# Mutating a minibinder against a lysozyme inhibitor domain

Target, a C-type lysozyme inhibitor domain-containing protein from Alphaproteobacteria: MFTRGLVFLSLALSTPALAATELADQATGAVYVLSDAVDGKVLLTSKADGGTDAYVLSQDTCYATHPIYGVGAWQAVDGGWRVMVQGTQILSFKGPAPLQNPACVPQ

Starting binder, 65 residues: QNNLSPIAMEQMDLVVKLFENGSFSEKEAYKIIEFVASKSYFSEEDKKEFKKIFEKRIEEVKKKQ

Folding the sequences together gives this model.
């Protein structure tokens, strides 16, 4: 008689359950904070007291939208992820992207 | 009619949801909305309407909690 495995752990579906995650832009050292994901979207905001910056990252579209820059893109890259606006890398971070979409990579 | 930026409204929508689910405090939500309003190309009248809409949405969330 074999024990039936009723315990199922799906690690592949674990969202980043971390509340606020602090990240440093690799070029400037500026610190950003990631929100929890809601409806496939994450808010990326600067932490600095004298300056703020905000991007909405969207899983489905790969968009990184900014109130001034308009529509950019987030992309997974080797060893990290980045935000691109109009062909320019604006931000670059180490570690996993906050959202998962295989299409959200450099073309 | 107001002429509110769709991008800024999308950011407001996400901030309200983060407040509703407990990820943001009220103070954090207000701080980010002040930043979004300052960085959007709003007339002064549109900026006031944007903040007014946000305040209404925050108060409606608080009434339900």
């Amino acid at each position: 008689m074999f024990t039936r495995g009723l315990v199922f752990l799906s690690l592949a579906l674990s969202t980043p359950a971390l509340a606020a995650t602090e990240l440093a832009d690799q070029a400037t050292g500026a610190v950003y904070v990631l929100s929890d994901a809601v409806d496939g979207k994450v808010l990326l905001t600067s932490k600095a007291d004298g300056g703020t910056d905000a991007y909405v990252l969207s899983q489905d579209t790969c968009y990184a939208t900014h109130p001034i820059y308009g529509v950019g893109a987030w992309q997974a890259v080797d060893g990290g992820w980045r935000v691109m606006v109009q062909g320019t890398q604006i931000l670059s971070f180490k570690g996993p992207a906050p959202l998962q979409n295989p299409a959200c990579v450099p073309q | 009619q107001n002429n509110l930026s769709p991008i800024a409204m999308e950011q407001m929508d996400l901030v309200v949801k983060l407040f509703e689910n407990g990820s943001f405090s009220e103070k954090e939500a207000y701080k980010i909305i002040e930043f979004v309003a300052s960085k959007s190309y709003f007339s002064e009248e549109d900026k006031k309407e944007f903040k007014k809409i946000f305040e209404k949405r925050i108060e409606e969330v608080k009434k339900k909690q």

The site spans target strands carrying Lys41, Leu43, Thr45, Ala54, Val56 and Thr65, and loops around Asp36 and Pro67. The binder faces it with its first two helices and adjoining loops. All structures and outcomes here are computed predictions, not measurements.

## Step 1: I7E/S40F

Problem: After I7E/S40F, does the binder bind more or less avidly?

Solution: Far less avidly, the prediction says. Binder Ile7 lay against target Gly70, and loop residue Ser40 grazed target Pro67 and Ile68. The variant cannot be placed reliably, perhaps because of the new charge or the added bulk. The starting design stays.

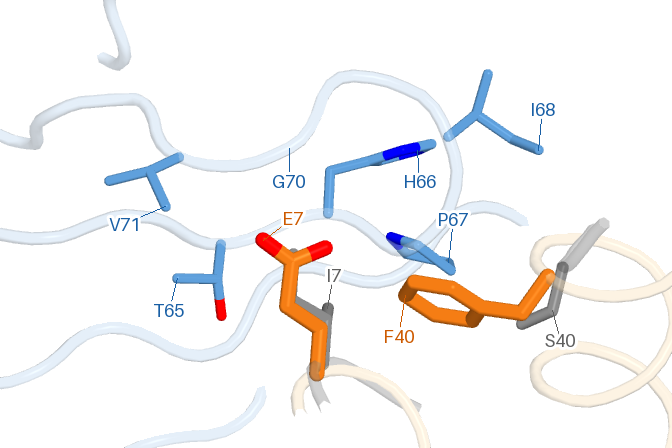
I7E/S40F overlaid on the earlier pose near target Pro67, Ile68 and Gly70, with old side chains gray, new ones orange and target residues blue. Only one of the repeated predictions is pictured each time, with dashes for its possible hydrogen bonds; the text follows the consensus of the predictions, so the two can differ.

## Step 2: F35H/K39R

Problem: A colleague thinks F35H/K39R binds more poorly than the best design so far. Is that so?

Solution: No, predicted binding is far stronger, and both mutations are kept. On the second helix, Phe35 covered target Thr52, Asp53 and Ala54, whereas His35 meets Gly51 and Thr52. Binder Arg39 retains lysine's contact with target Ile68 and adds a hydrogen bond to the Thr52 backbone. Arginine's reach may help, but neither mutation is tested alone.

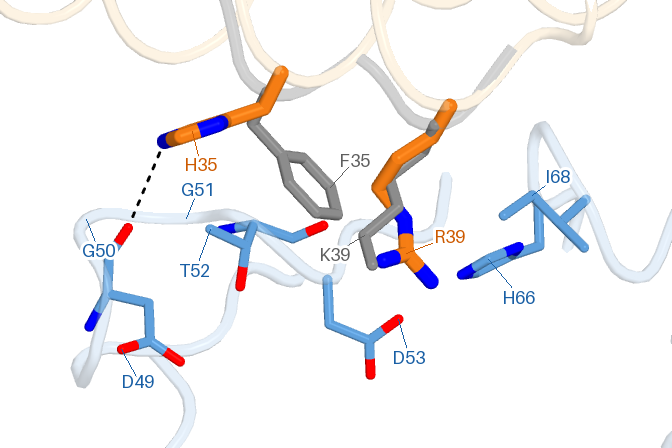
F35H/K39R beside target Gly51, Thr52, Asp53 and Ile68.

## Step 3: S23T/K31S/R39K/S40P

Problem: True or false: S23T/K31S/R39K/S40P no longer binds as well as the best design so far.

Solution: True, it is predicted to bind far less well, and is dropped. Binder Ser23 hydrogen-bonded to target Asp36, Lys31 touched target Gly50, and Arg39 held the target backbone at Thr52. No dependable pose remains. Proline may strain the binder's loop, but the cause is unresolved.

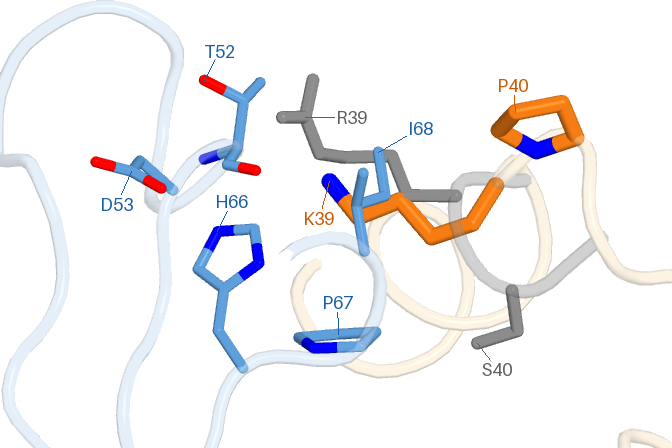
R39K/S40P overlaid on the earlier pose near target Thr52, Pro67 and Ile68.

## Step 4: Q11H/H35F

Problem: Does Q11H/H35F make the binder more or less avid?

Solution: Far more avid in the model, and both mutations carry forward. On the first helix, Gln11 hydrogen-bonded to the target's Ala54 backbone and touched Val56 and Pro67. His11 keeps these contacts, adds a hydrogen bond to target Thr65 and lies against His66. A flat ring with polar nitrogens plausibly suits this partly polar patch. The restored Phe35 regains target Asp53 and Ala54, and binder Ile32 picks up target Thr45, so the credit cannot be divided.

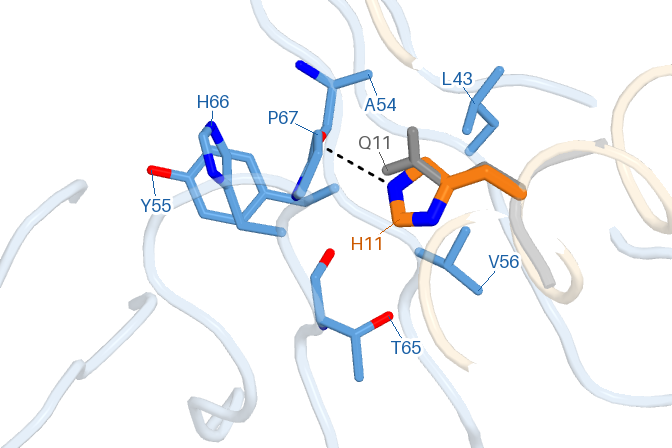
Q11H among target Ala54, Val56, Thr65, His66 and Pro67.

## Step 5: I32V/K52E

Problem: My colleague suspects that I32V/K52E weakens binding. Would you agree?

Solution: No, computed binding is comparable, and the best design so far stands. On the second helix, Ile32 touched target Leu43 and Thr45, while the shorter valine reaches only Leu43. Binder Lys31 gains target Gly50. Binder position 52, on the third helix, has no lasting target contact with either charge.

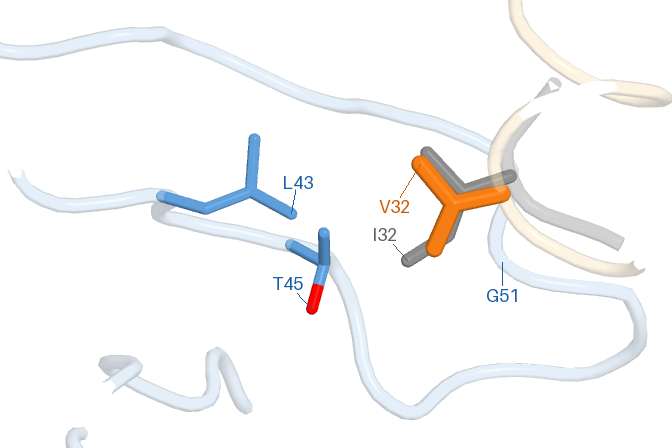
I32V beside target Leu43 and Thr45.

## Step 6: I32V/K48E

Problem: True or false: I32V/K48E costs the binder some of its grip.

Solution: False, it is expected to bind about as well, and neither mutation is adopted. Binder Val32 again keeps target Leu43 and loses Thr45, suggesting that the latter contact is dispensable. Binder position 48, also on the third helix, stays off the interface.

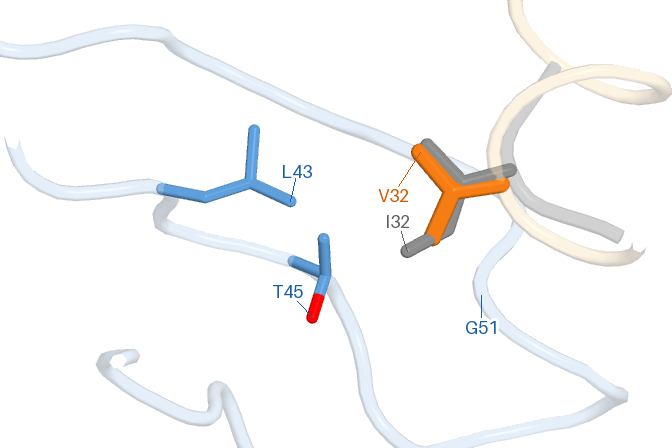
I32V near target Leu43, Thr45 and Gly51.

## Step 7: I7L/E10G/L18F/I32T

Problem: With I7L/E10G/L18F/I32T, is binding more or less avid?

Solution: Far less avid, by prediction, so the variant is discarded. Binder Glu10 formed a salt bridge with target Lys41, and binder Leu18 nestled against target Ser35, Val38 and Leu43. Now the pose is uncertain. Glycine cannot form that bridge and tends to loosen helices, though the larger ring at 18 or the changes at 7 and 32 could also contribute.

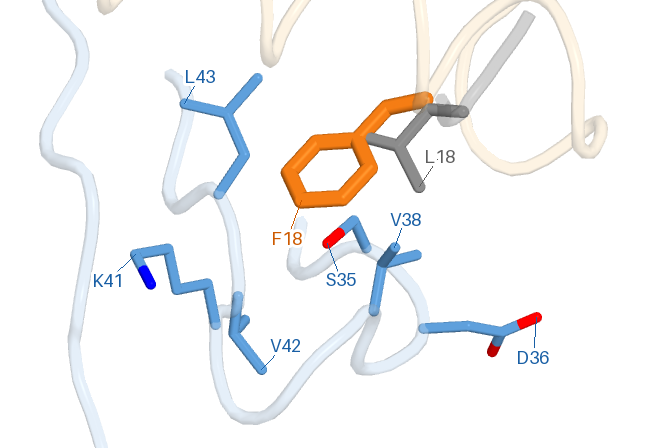
L18F near target Ser35, Val38 and Leu43.

## Step 8: I32V/K56R

Problem: Is my colleague right to expect poorer binding from I32V/K56R?

Solution: No, modelled binding is about level, and nothing is carried forward. Binder Val32 still touches target Leu43, and third-helix position 56 makes no stable target contact. With the earlier valine variants, this suggests that position 32 tolerates a slightly smaller hydrophobic residue.

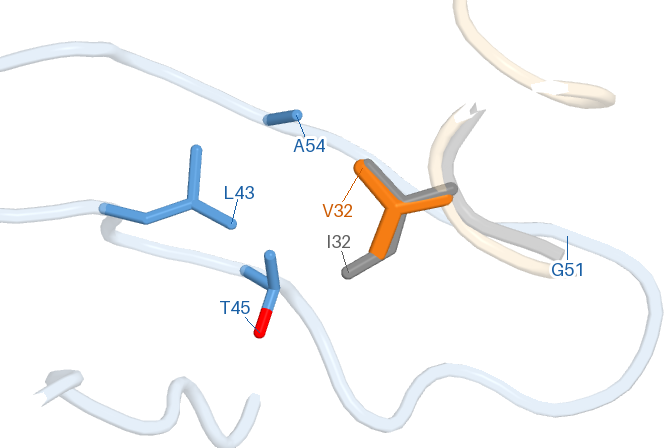
I32V beside target Leu43, Thr45 and Ala54.

## Step 9: H11F/F35W

Problem: True or false: H11F/F35W binds less well than the best design so far.

Solution: True, predicted binding is far weaker, and both mutations are rejected. Binder His11 and Phe35 both met target Ala54, but the larger rings yield no trustworthy pose. Phenylalanine cannot make histidine's hydrogen bonds, and tryptophan may crowd the target strand.

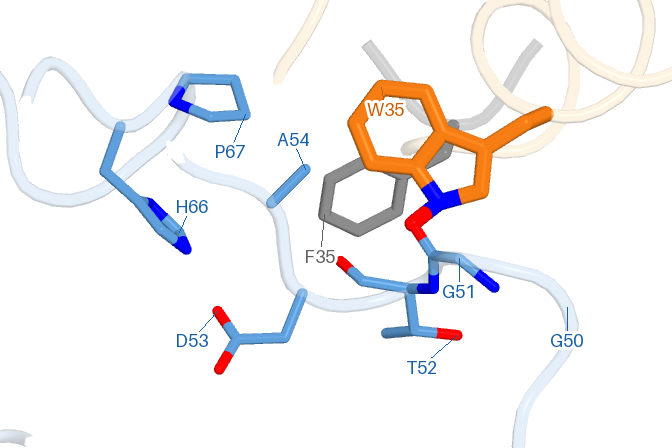
F35W near target Thr52, Asp53 and Ala54.

## Step 10: E10W/S23L

Problem: Does avidity rise or fall after E10W/S23L?

Solution: It is predicted to fall sharply, so the best design so far remains. Binder Glu10 bonded to target Lys41 and Thr65, and binder Ser23 to target Asp36. The variant finds no convincing placement, possibly because both polar partners have become large and hydrophobic.

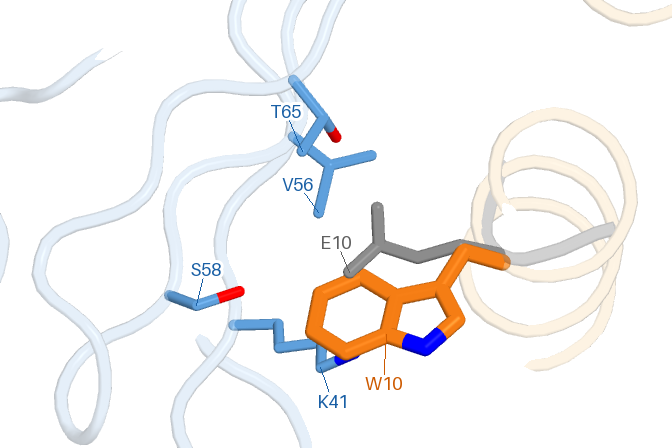
E10W overlaid on the earlier pose near target Lys41, Val56 and Thr65.

## Step 11: L14D/I32D

Problem: A colleague says L14D/I32D is the poorer binder. What is your opinion?

Solution: The model agrees by a wide margin, and the variant is set aside. Binder Leu14 rested on target Lys41, Val42, Leu43 and Val56, with binder Ile32 also covering Leu43. The aspartates leave no reliable pose, probably because burying charge against this greasy patch is costly.

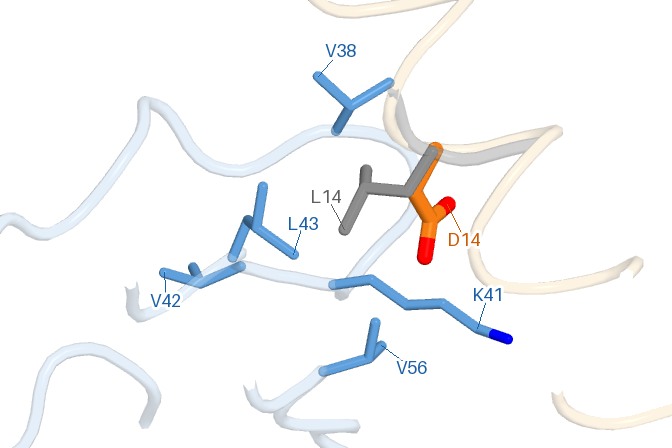
L14D overlaid on the earlier pose near target Val42, Leu43 and Val56.

## Step 12: I7Q/H11F

Problem: True or false: I7Q/H11F falls short of the best design so far.

Solution: True, expected binding is far weaker, and neither mutation stays. Binder Ile7 touched target Thr65, His66 and Gly70, while Gln7 keeps only Thr65. Binder Phe11 adds target Leu43 and Tyr55 but loses histidine's hydrogen bonds. The wider contact apparently cannot offset the losses at these two positions.

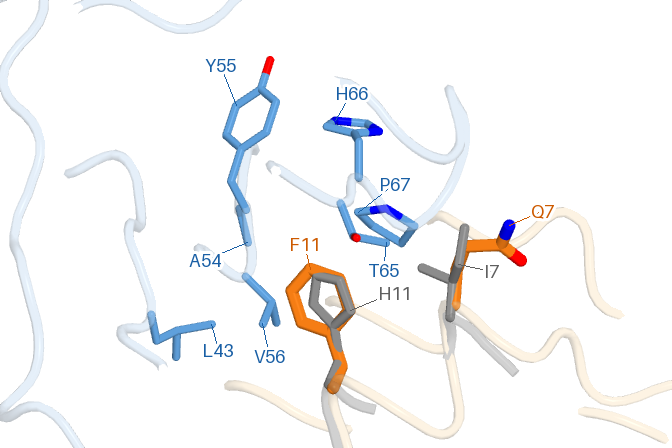
I7Q/H11F among target Leu43, Ala54, Tyr55, Thr65 and His66.

## Step 13: E10R/R39E

Problem: After E10R/R39E, does the binder hold on more or less avidly?

Solution: Far less avidly in the calculation, so this pair is dropped. Binder Glu10 paired with target Lys41, and binder Arg39 lay along target Pro67 and Ile68. The variant has no credible pose. Arg10 would presumably repel Lys41, though Glu39 may share the blame.

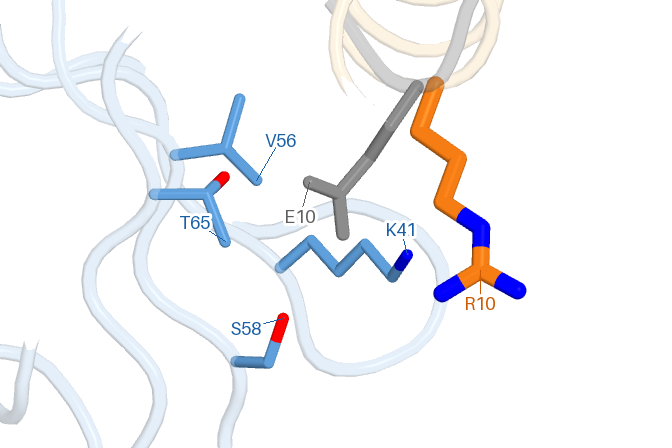
E10R overlaid on the earlier pose near target Lys41 and Thr65.

## Step 14: N21K/F24L/R39K/E49R

Problem: Is it true, as my colleague thinks, that N21K/F24L/R39K/E49R binds more poorly?

Solution: No, predicted binding is stronger, and all four mutations are kept. Binder Lys21, on the first helix, lies against target Val38, which asparagine only brushed; its longer carbon chain may help. Loop residue Leu24 only skims target Leu43, where phenylalanine made fuller contact, and binder Ile32 loses Leu43. Binder Lys39 touches target Pro67 and Ile68 as arginine did, and binder Arg49 is off the interface. These contacts do not clearly explain the gain.

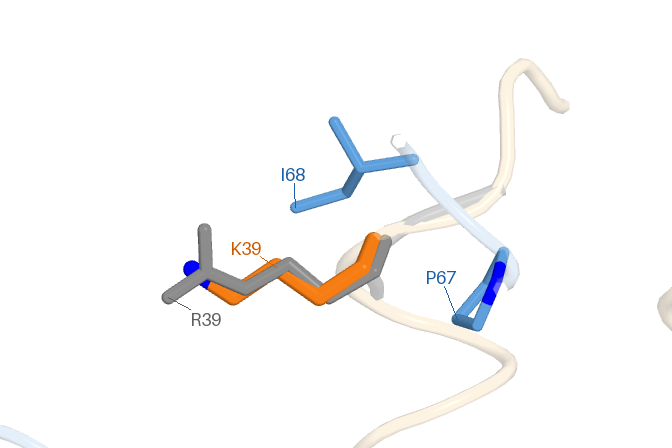
R39K beside target Pro67 and Ile68.

## Step 15: I7M/K21L/S23E/I32L

Problem: True or false: I7M/K21L/S23E/I32L loses ground against the best design so far.

Solution: True, modelled binding is far weaker, and the set is rejected. Binder Met7 loses target His66, while binder Leu21 and Leu18 both slip from target Val38. Binder Leu32 keeps target Thr45. Binder Glu23 hydrogen-bonds to the backbone of target Asp36 but puts two negative charges close together, a plausible penalty.

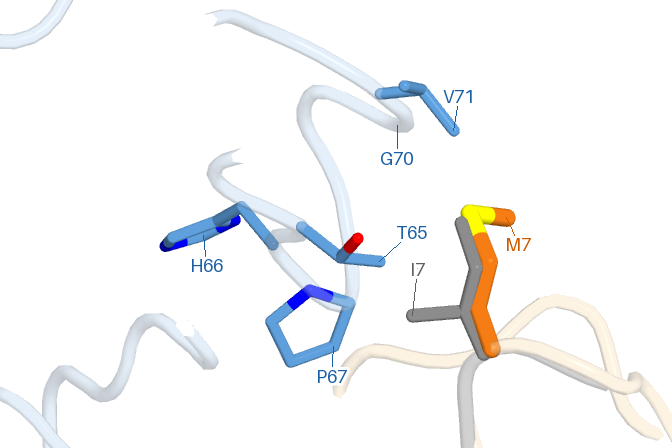
I7M near target Thr65, His66 and Gly70.

## Step 16: I7N/K17R/L18I/F35Y

Problem: Does I7N/K17R/L18I/F35Y bind more or less avidly?

Solution: Far less avidly, the model suggests, and none of it is retained. Binder Lys17 formed a salt bridge with target Asp39, while binder Ile7, Leu18 and Phe35 supplied nonpolar contacts. The pose is now unreliable. Added polarity at 7 and 35, or altered shape at 17 and 18, could be responsible.

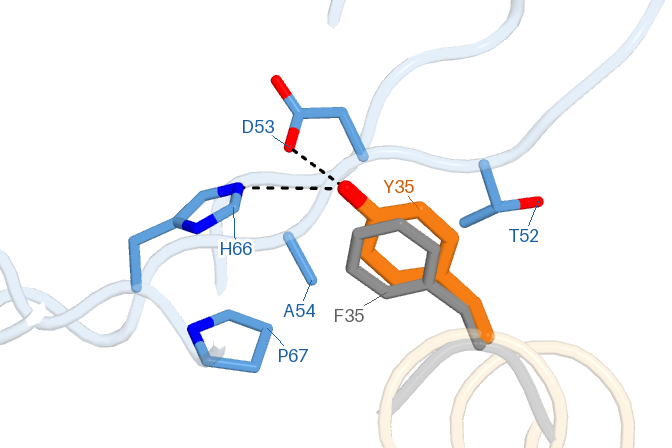
F35Y near target Thr52, Asp53, Ala54 and Pro67.

## The resulting design

The best design overall comes from step 14: QNNLSPIAMEHMDLVVKLFEKGSLSEKEAYKIIEFVASKSYFSEEDKKRFKKIFEKRIEEVKKKQ

It differs from the start by Q11H/N21K/F24L/E49R, since positions 35 and 39 have reverted. It is predicted to bind far better than the start, with a confidently modelled interface.

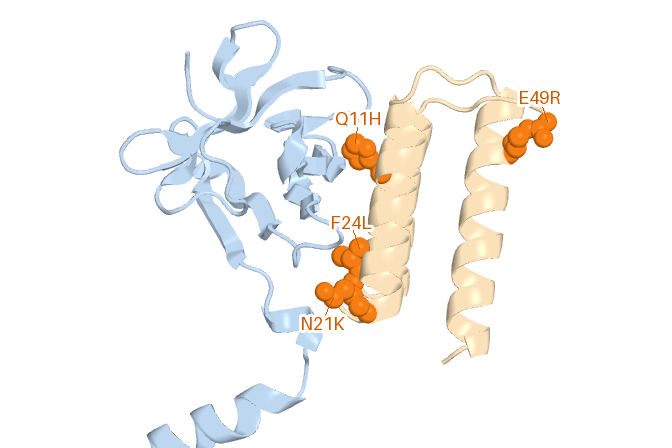
The final complex, target pale blue and binder pale orange, with side chains that differ from the start as orange spheres.

## What this target wants

The predictions favor a first helix with hydrophobic Leu14 and Leu18 over the target's Val38 and Leu43 patch, and Ile7 by target His66 and Gly70. They favor histidine at binder position 11, hydrogen-bonding to target Ala54 and Thr65. Around these, the binder pairs an acid at 10 with target Lys41, a base at 17 with Asp39, and a small hydrogen-bonding residue at 23 with Asp36. Binder Lys21 adds contact with target Val38.

On the second helix, the best design has Phe35 over target Thr52 to Ala54. Position 32 accepts isoleucine or valine, and position 39 lysine or arginine. The third-helix changes tried appear tolerated.

The predictions argue against charge at 14 or 32, removing the acid at 10, phenylalanine at 11, an acid at 23 and larger rings at 18 or 35. Every variant replacing Ile7 also fares far worse. Because mutations always come in groups here, these preferences remain inferences.